Interviewer: The target is a Burkholderiaceae protein containing a lysozyme inhibitor LprI-like N-terminal domain.

Target sequence: MNRLMLSNPTIELLLRMSRSAALVGTWLFCPTIQSAMATEKAETMYQQCRSQQSTARQRDCYPAVLRQAEIELAAAGNEARADLVELESISEGSRAVHPVLAFDEAARDFGAFRDAESRRVRASYGSGNGGDLAAYATSIEMTIARARQLAGEAGARRATGY

Starting minibinder: SPEKLRRLLAGARRFLAELEREPQVPPEKLAEAREALDRAEEEFRETGTLTSAVFRPVLRAFFRAIAYTPANEEYVKRFDAIIRS

Computed backbone of the complex, before any changes:
Amino acid sequence: MNRLMLSNPTIELLLRMSRSAALVGTWLFCPTIQSAMATEKAETMYQQCRSQQSTARQRDCYPAVLRQAEIELAAAGNEARADLVELESISEGSRAVHPVLAFDEAARDFGAFRDAESRRVRASYGSGNGGDLAAYATSIEMTIARARQLAGEAGARRATGY
Amino acid sequence: SPEKLRRLLAGARRFLAELEREPQVPPEKLAEAREALDRAEEEFRETGTLTSAVFRPVLRAFFRAIAYTPANEEYVKRFDAIIRS
């Protein structure tokens, strides 16, 4: 029996029967829910780093936060891409619109946009202090948001049963 | 075909050995990939086939481990070539 298929139908059924997403929320003590929440480690690290009392300490921890966010983006992206590779293997119509190519192009463009946006933020501080930290925060936030978007899209596709 | 599956599984095993040499990949991610591949090899040995239910966990575990490497894109392309062959 396919454990993923069994898990997917079960999760979908739980969501439908218990629109009680609130009840799923009350299951925060379930090990499975705790494992899913661990996928937001970068967000936790970010908030901890932002709570530092000095900018020097933030400079020390922001690079590690960004690296963790990039790992989470890469993981979400790799899984999303794998779904599209599978889609191309089973659907000629889907293959004809090149979803894997489009994914790869969007991934490259996101990286370029994120870097440009961080440079814009840095420059908006002129010669003043704080531009480095603001640029780091921009990169971290954009990377976390993109990882969340890609993970959510993969979840939505699995929830529709295909 | 059984020959294609044999090559795929052998390629995946060699790829896992490379990931096990990457210092930044957490031991638990390597263990997950190893366990998933072991189950896929066992299914192939017993049945001559490989179901999606057994193979998808292999893909997921390998892509999660790859994300920790400093060469994510290169590793993704190499792994993709193995599973497409």

Designer: All structures and outcomes here are computed, not measured, with each effect drawn from comparing predicted interfaces.

Interviewer: The first trial is Val76Ala, in binder helix 4, where valine grazes target Asn78 and Arg81. Is it expected to keep, gain or lose binding?

Designer: It is likely to lose a great deal against the baseline, our starting design. No reliable bound arrangement emerges, which such light contacts don't readily explain.

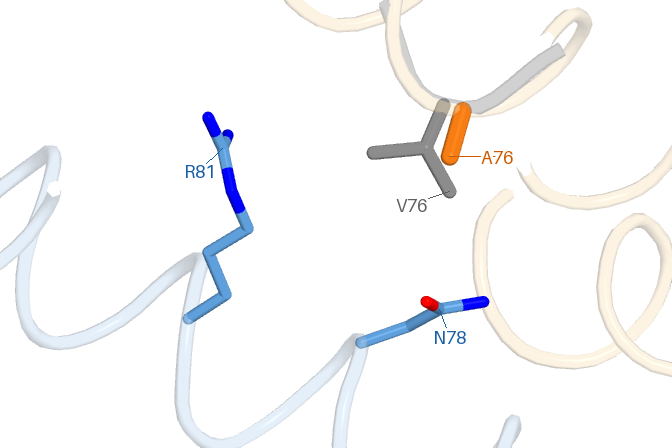
Val76Ala overlaid on the earlier pose by target Asn78 and Arg81, with the old side chain gray, the new orange and target residues blue. These views use one predicted model apiece and draw its polar contacts as dashes; a bond that most other predictions lack is treated as absent in the text.

Interviewer: Next is Arg56Glu/Arg60Met/Arg84Leu. In helix 3, Arg56 and Arg60 form salt bridges with target Glu86 and Glu79; in helix 4, Arg84 brushes target Val85 and Val100. Does this compromise binding?

Designer: Yes, severely, in the prediction, and the binder's placement becomes uncertain. Removing positive partners for an acidic surface is a plausible cause, though no edit is isolated.

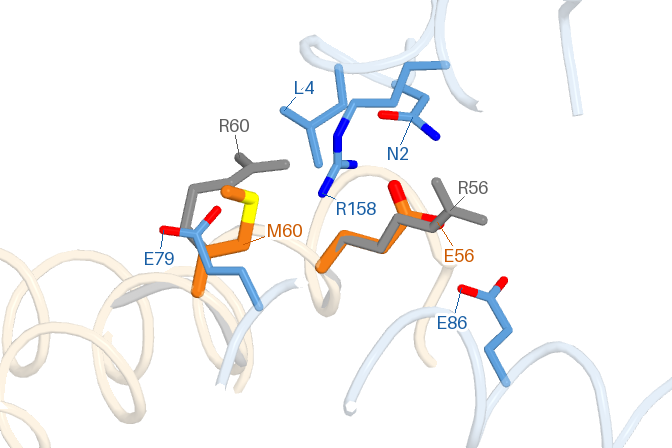
Arg56Glu and Arg60Met overlaid on the earlier pose, near target Glu79, Glu86 and Arg158.

Interviewer: Suppose Arg60Val/Phe63Thr/Asp80Ile were present. Arg60 pairs with target Glu79, and Asp80, in helix 4, with target Arg81. Phe63, in helix 3, lies against target Asn78 and Ala82, with a backbone hydrogen bond to that asparagine. Would this be a poorer binder?

Designer: A far poorer one is predicted, without a trustworthy pose. Charge pairing and aromatic packing go together, so any of these losses could matter.

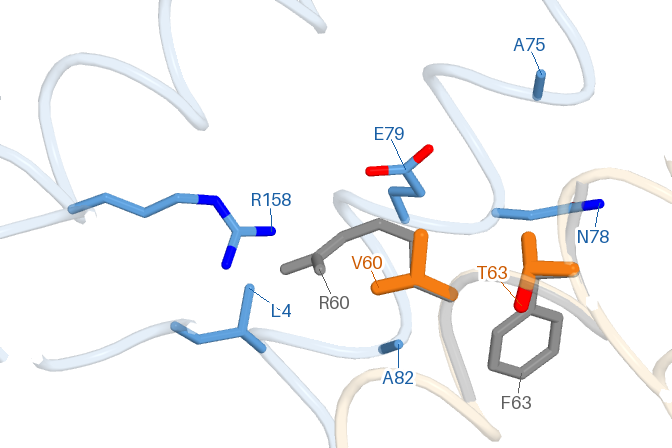
Arg60Val and Phe63Thr overlaid on the earlier pose, near target Asn78, Glu79 and Ala82.

Interviewer: Pro57Ala changes a helix 3 residue with no consistent target contact. What is expected for binding?

Designer: It is likely to stay about the same. The pose shifts, but alanine also makes no lasting contact, suggesting the proline ring is dispensable. The baseline stands.

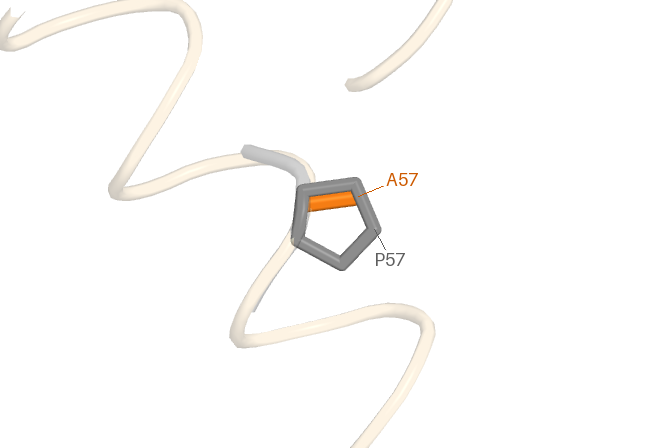
Pro57Ala with the old binder overlaid on the new pose, and no target residue near enough to draw.

Interviewer: Tell me if Val76Tyr, replacing the valine that skims target Asn78 and Arg81, compromises binding.

Designer: Yes, predicted binding is weaker, with no dependable placement. Both a smaller and a larger side chain fare worse, so this starting design may need something near valine's shape.

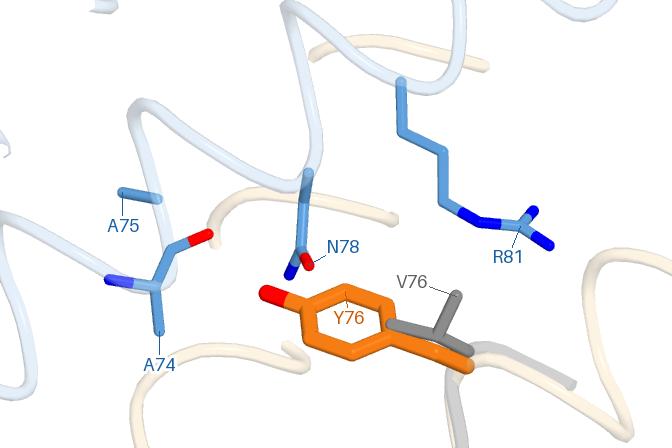
Val76Tyr overlaid on the earlier pose, near target Ala74, Ala75, Asn78 and Arg81.

Interviewer: Take Arg56Val/Ala67Ile/Arg84Leu. Arg56 pairs with target Glu86, Ala67 in helix 3 rests on target Ala74 and Ala75, and Arg84 grazes target Val85 and Val100. Would the binder be poorer?

Designer: Much poorer, as modelled, and it finds no convincing pose. Valine cannot form a salt bridge, and isoleucine may crowd a close approach between helices, but their effects can't be separated.

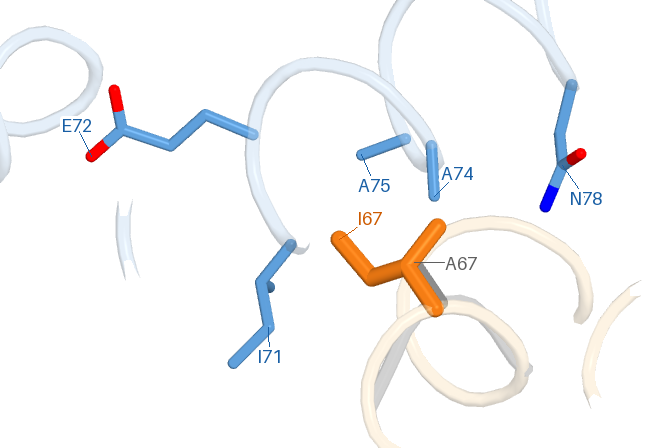
Ala67Ile overlaid on the earlier pose, near target Ile71, Ala74 and Ala75.

Interviewer: Ala53Asp/Pro57Arg/Ile83Ala alters residues in helices 3 and 4 that have no regular target contact. Would it keep, gain or lose binding?

Designer: It is likely to lose heavily, with the bound arrangement unresolved. The contacts offer no explanation; the new charges or a loss of packing within the binder might contribute.

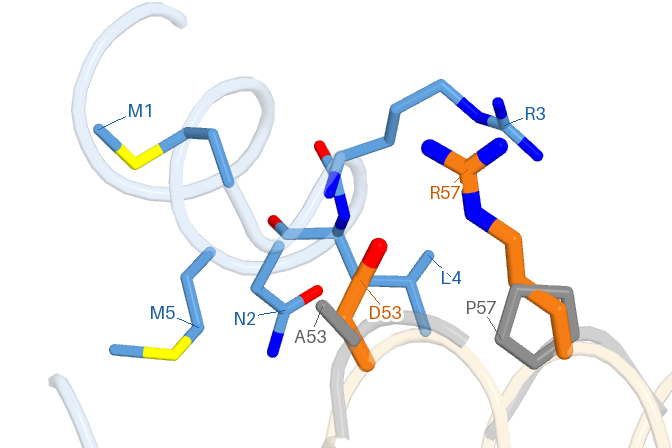
Ala53Asp and Pro57Arg overlaid on the earlier pose, near target Met1 through Met5.

Interviewer: Lys29Val is in helix 2, where the lysine makes no persistent target contact. Does it compromise binding?

Designer: It doesn't; it strengthens predicted binding and becomes the baseline. Valine makes no stable contact either, but the binder adopts a different pose, so the benefit is presumably indirect.

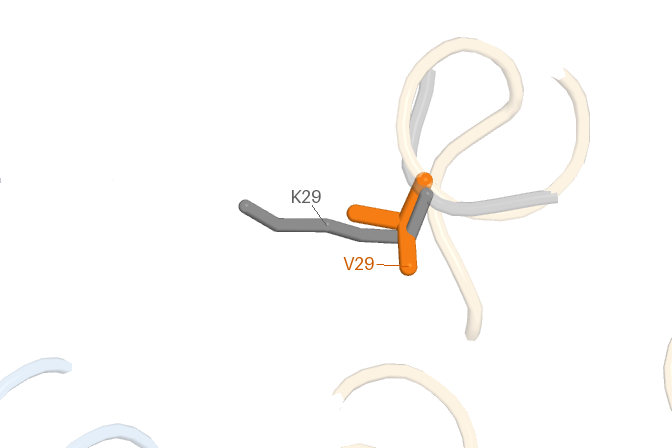
Lys29Val with the old binder overlaid on the new pose, and no target residue near enough to draw.

Interviewer: Suppose we add Phe55Arg/Lys77Glu/Asp80Ser. Phe55 in helix 3 and Lys77 in helix 4 have no consistent target contact, while Asp80 now just brushes target Ala82. Would this be a poorer binder?

Designer: No, a better one is predicted, and all three edits join the baseline. Arg55 forms a salt bridge with target Glu86, while Glu77 and Ser80 make no lasting contact. The pose shifts, and binder Arg84 loses its packing against target Val85. The new charge pair is an appealing explanation, but it isn't tested alone.

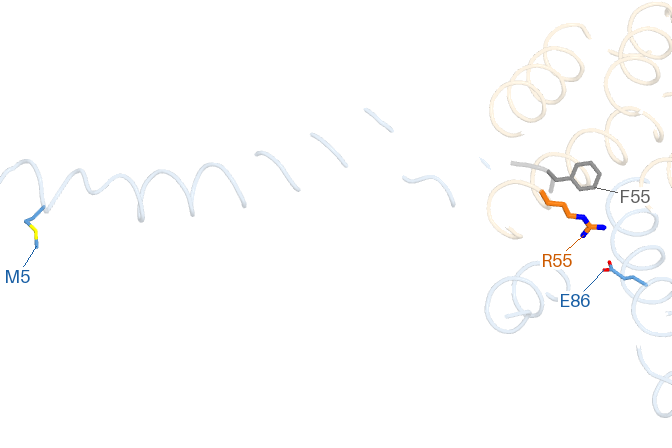
Phe55Arg with target Met5 and Glu86.

Interviewer: Now Arg64Asn, in helix 3. The arginine hydrogen-bonds to the backbone of target Ala38 and lies against that residue and target Ala75. How is binding expected to respond?

Designer: It is likely to weaken, so Arg64 stays. Asparagine still touches target Ala75 but loses Ala38, probably because it is too short to reach.

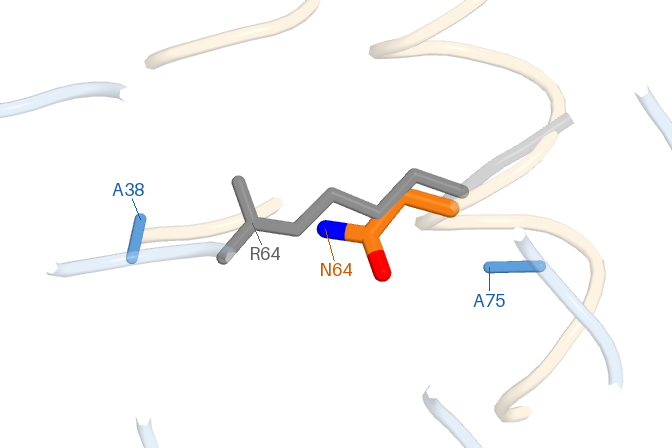
Arg64Asn with target Ala38 and Ala75.

Interviewer: Consider Arg56Glu by itself. In this baseline, Arg56 forms salt bridges with target Glu79 and Asp83, and rests against target Arg158 despite their like charges. Is binding compromised?

Designer: Yes, predicted binding falls sharply. The binder takes a different pose, with Glu56 against target Leu73. Reversing the charge probably turns attraction to the acidic patch into repulsion.

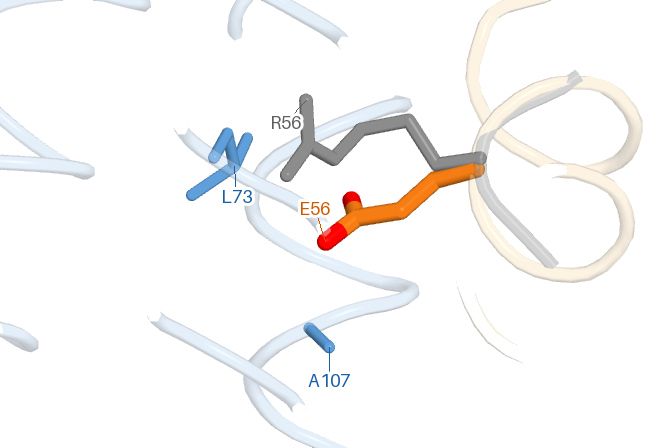
Arg56Glu with the old binder overlaid on the new pose, near target Leu73 and Ala107.

Interviewer: Suppose Leu5Ala/Gln24Glu/Val76Ala were present. Leu5 in helix 1 has no regular target contact, Gln24 in a loop hydrogen-bonds to target Arg67, and Val76 now sits against target Asn78. Would the binder be poorer?

Designer: No, it is modelled as about equally good, and the baseline stays. Ala5 and Glu24 make no consistent contact, and Ala76 only skims target Asn78. Meanwhile, binder Arg60 gains a salt bridge with target Glu79, and binder Arg84 settles against target Val85, perhaps compensating. Val76Ala was very costly earlier, so its effect seems to depend on the surrounding sequence and pose.

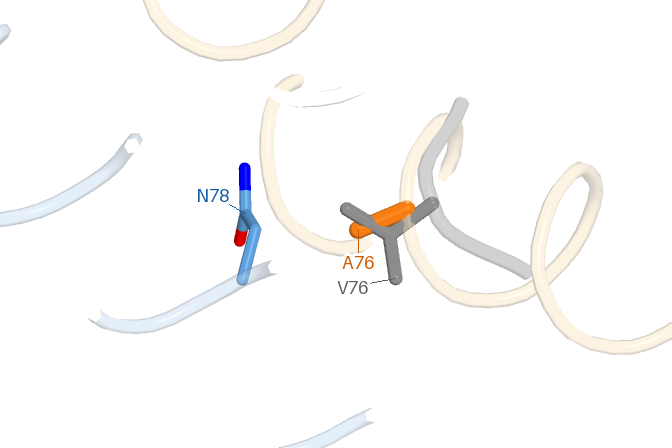
Val76Ala with target Asn78.

Interviewer: What is expected of Gln24Arg/Arg64Glu/Val76Leu? Gln24 bonds to target Arg67, Arg64 contacts target Ala38 and Ala75, and Val76 meets target Asn78.

Designer: A large loss of binding is likely, and no credible pose remains. Arg24 might repel target Arg67, Glu64 cannot donate arginine's side-chain hydrogen bond, and Leu76 adds bulk. Which matters most is unclear.

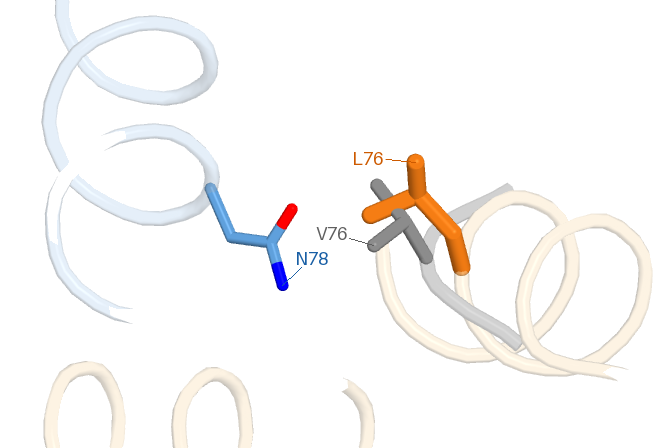
Val76Leu overlaid on the earlier pose, beside target Asn78.

Interviewer: Arg60His/Ala67Tyr/Tyr68Arg falls within helix 3. Arg60 lies along target Glu79, near the like charge of target Arg158. Ala67 nestles against target Ile71, Ala74 and Ala75, while Tyr68 hydrogen-bonds to target Gln68 and leans on Ile71. Does this compromise binding?

Designer: Yes, greatly, by prediction, leaving the placement uncertain. Tyrosine may not fit alanine's space, and arginine may suit the nonpolar target Ile71 poorly, though no single edit can be blamed.

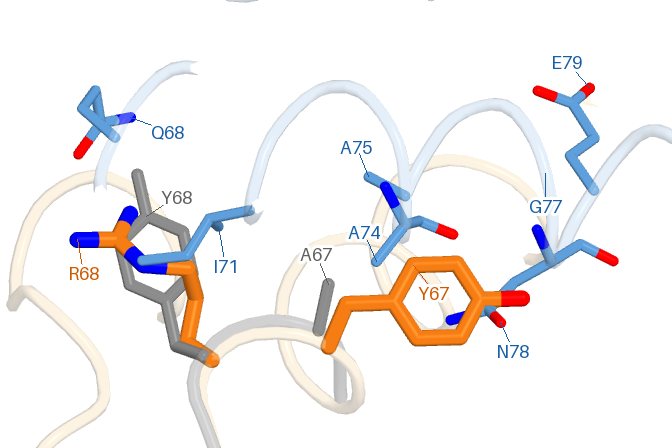
Ala67Tyr and Tyr68Arg overlaid on the earlier pose, near target Gln68, Ile71, Ala74 and Ala75.

Interviewer: Suppose Glu28Gln/Phe63Trp/Arg84Glu were present. Glu28, in helix 2, pairs with target Lys41. Phe63 keeps its backbone bond to target Asn78 and covers target Asn78, Glu79 and Ala82. Arg84 grazes target Val85. Would this be a poorer binder?

Designer: A far poorer one is expected, with no reliable bound arrangement. The lost salt bridge, the larger ring and the charge reversal are all possible causes.

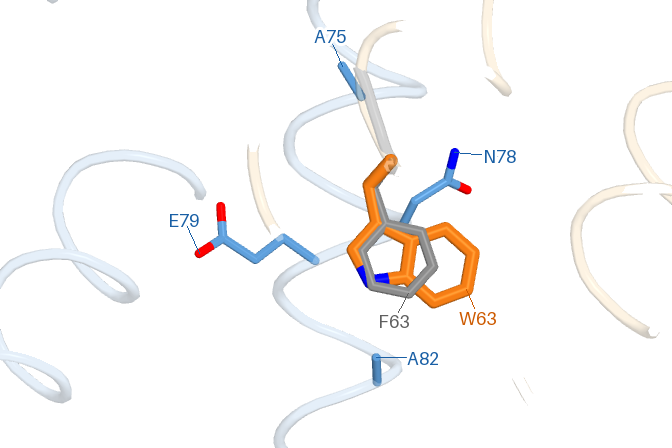
Phe63Trp overlaid on the earlier pose, near target Ala75, Asn78, Glu79 and Ala82.

Interviewer: Which design comes out best overall?

Designer: The one carrying Lys29Val/Phe55Arg/Lys77Glu/Asp80Ser. It is predicted to bind far better than the start, and its interface is modelled with confidence.

Final sequence: SPEKLRRLLAGARRFLAELEREPQVPPEVLAEAREALDRAEEEFRETGTLTSAVRRPVLRAFFRAIAYTPANEEYVERFSAIIRS

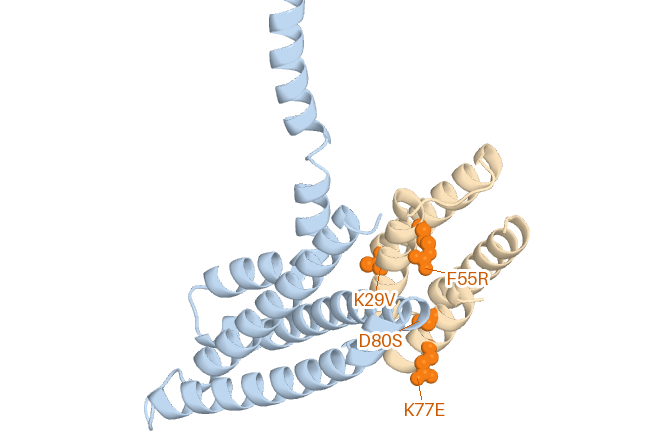
The final complex, with the target pale blue, the binder pale orange and side chains that differ from the start as orange spheres.

Interviewer: What does this target want from a binder?

Designer: The predictions favor a helix 3 that presents positive charge to the target's acidic patch: Arg55 to Glu86, Arg56 to Glu79 and Asp83, and Arg60 alongside Glu79. They also favor a long hydrogen-bond donor at binder position 64, reaching the backbone of target Ala38. Single edits support Arg56 and Arg64 most directly.

Along the target helix from Gln68 to Ala82, the preferred arrangement has aromatic Phe63 and Tyr68 flanking a small Ala67, although those positions change only in combination with others. Binder Asn72 hydrogen-bonds to target Asn78, with compact Val76 beside it. At the edge, binder Glu28 pairs with target Lys41, and binder Gln24 offers a seemingly replaceable bond to target Arg67. Val29 is favored despite lacking direct contact.

The predictions argue against negative charge at binder position 56 and a short side chain at 64, and more tentatively against extra bulk at 63, 67 or 76.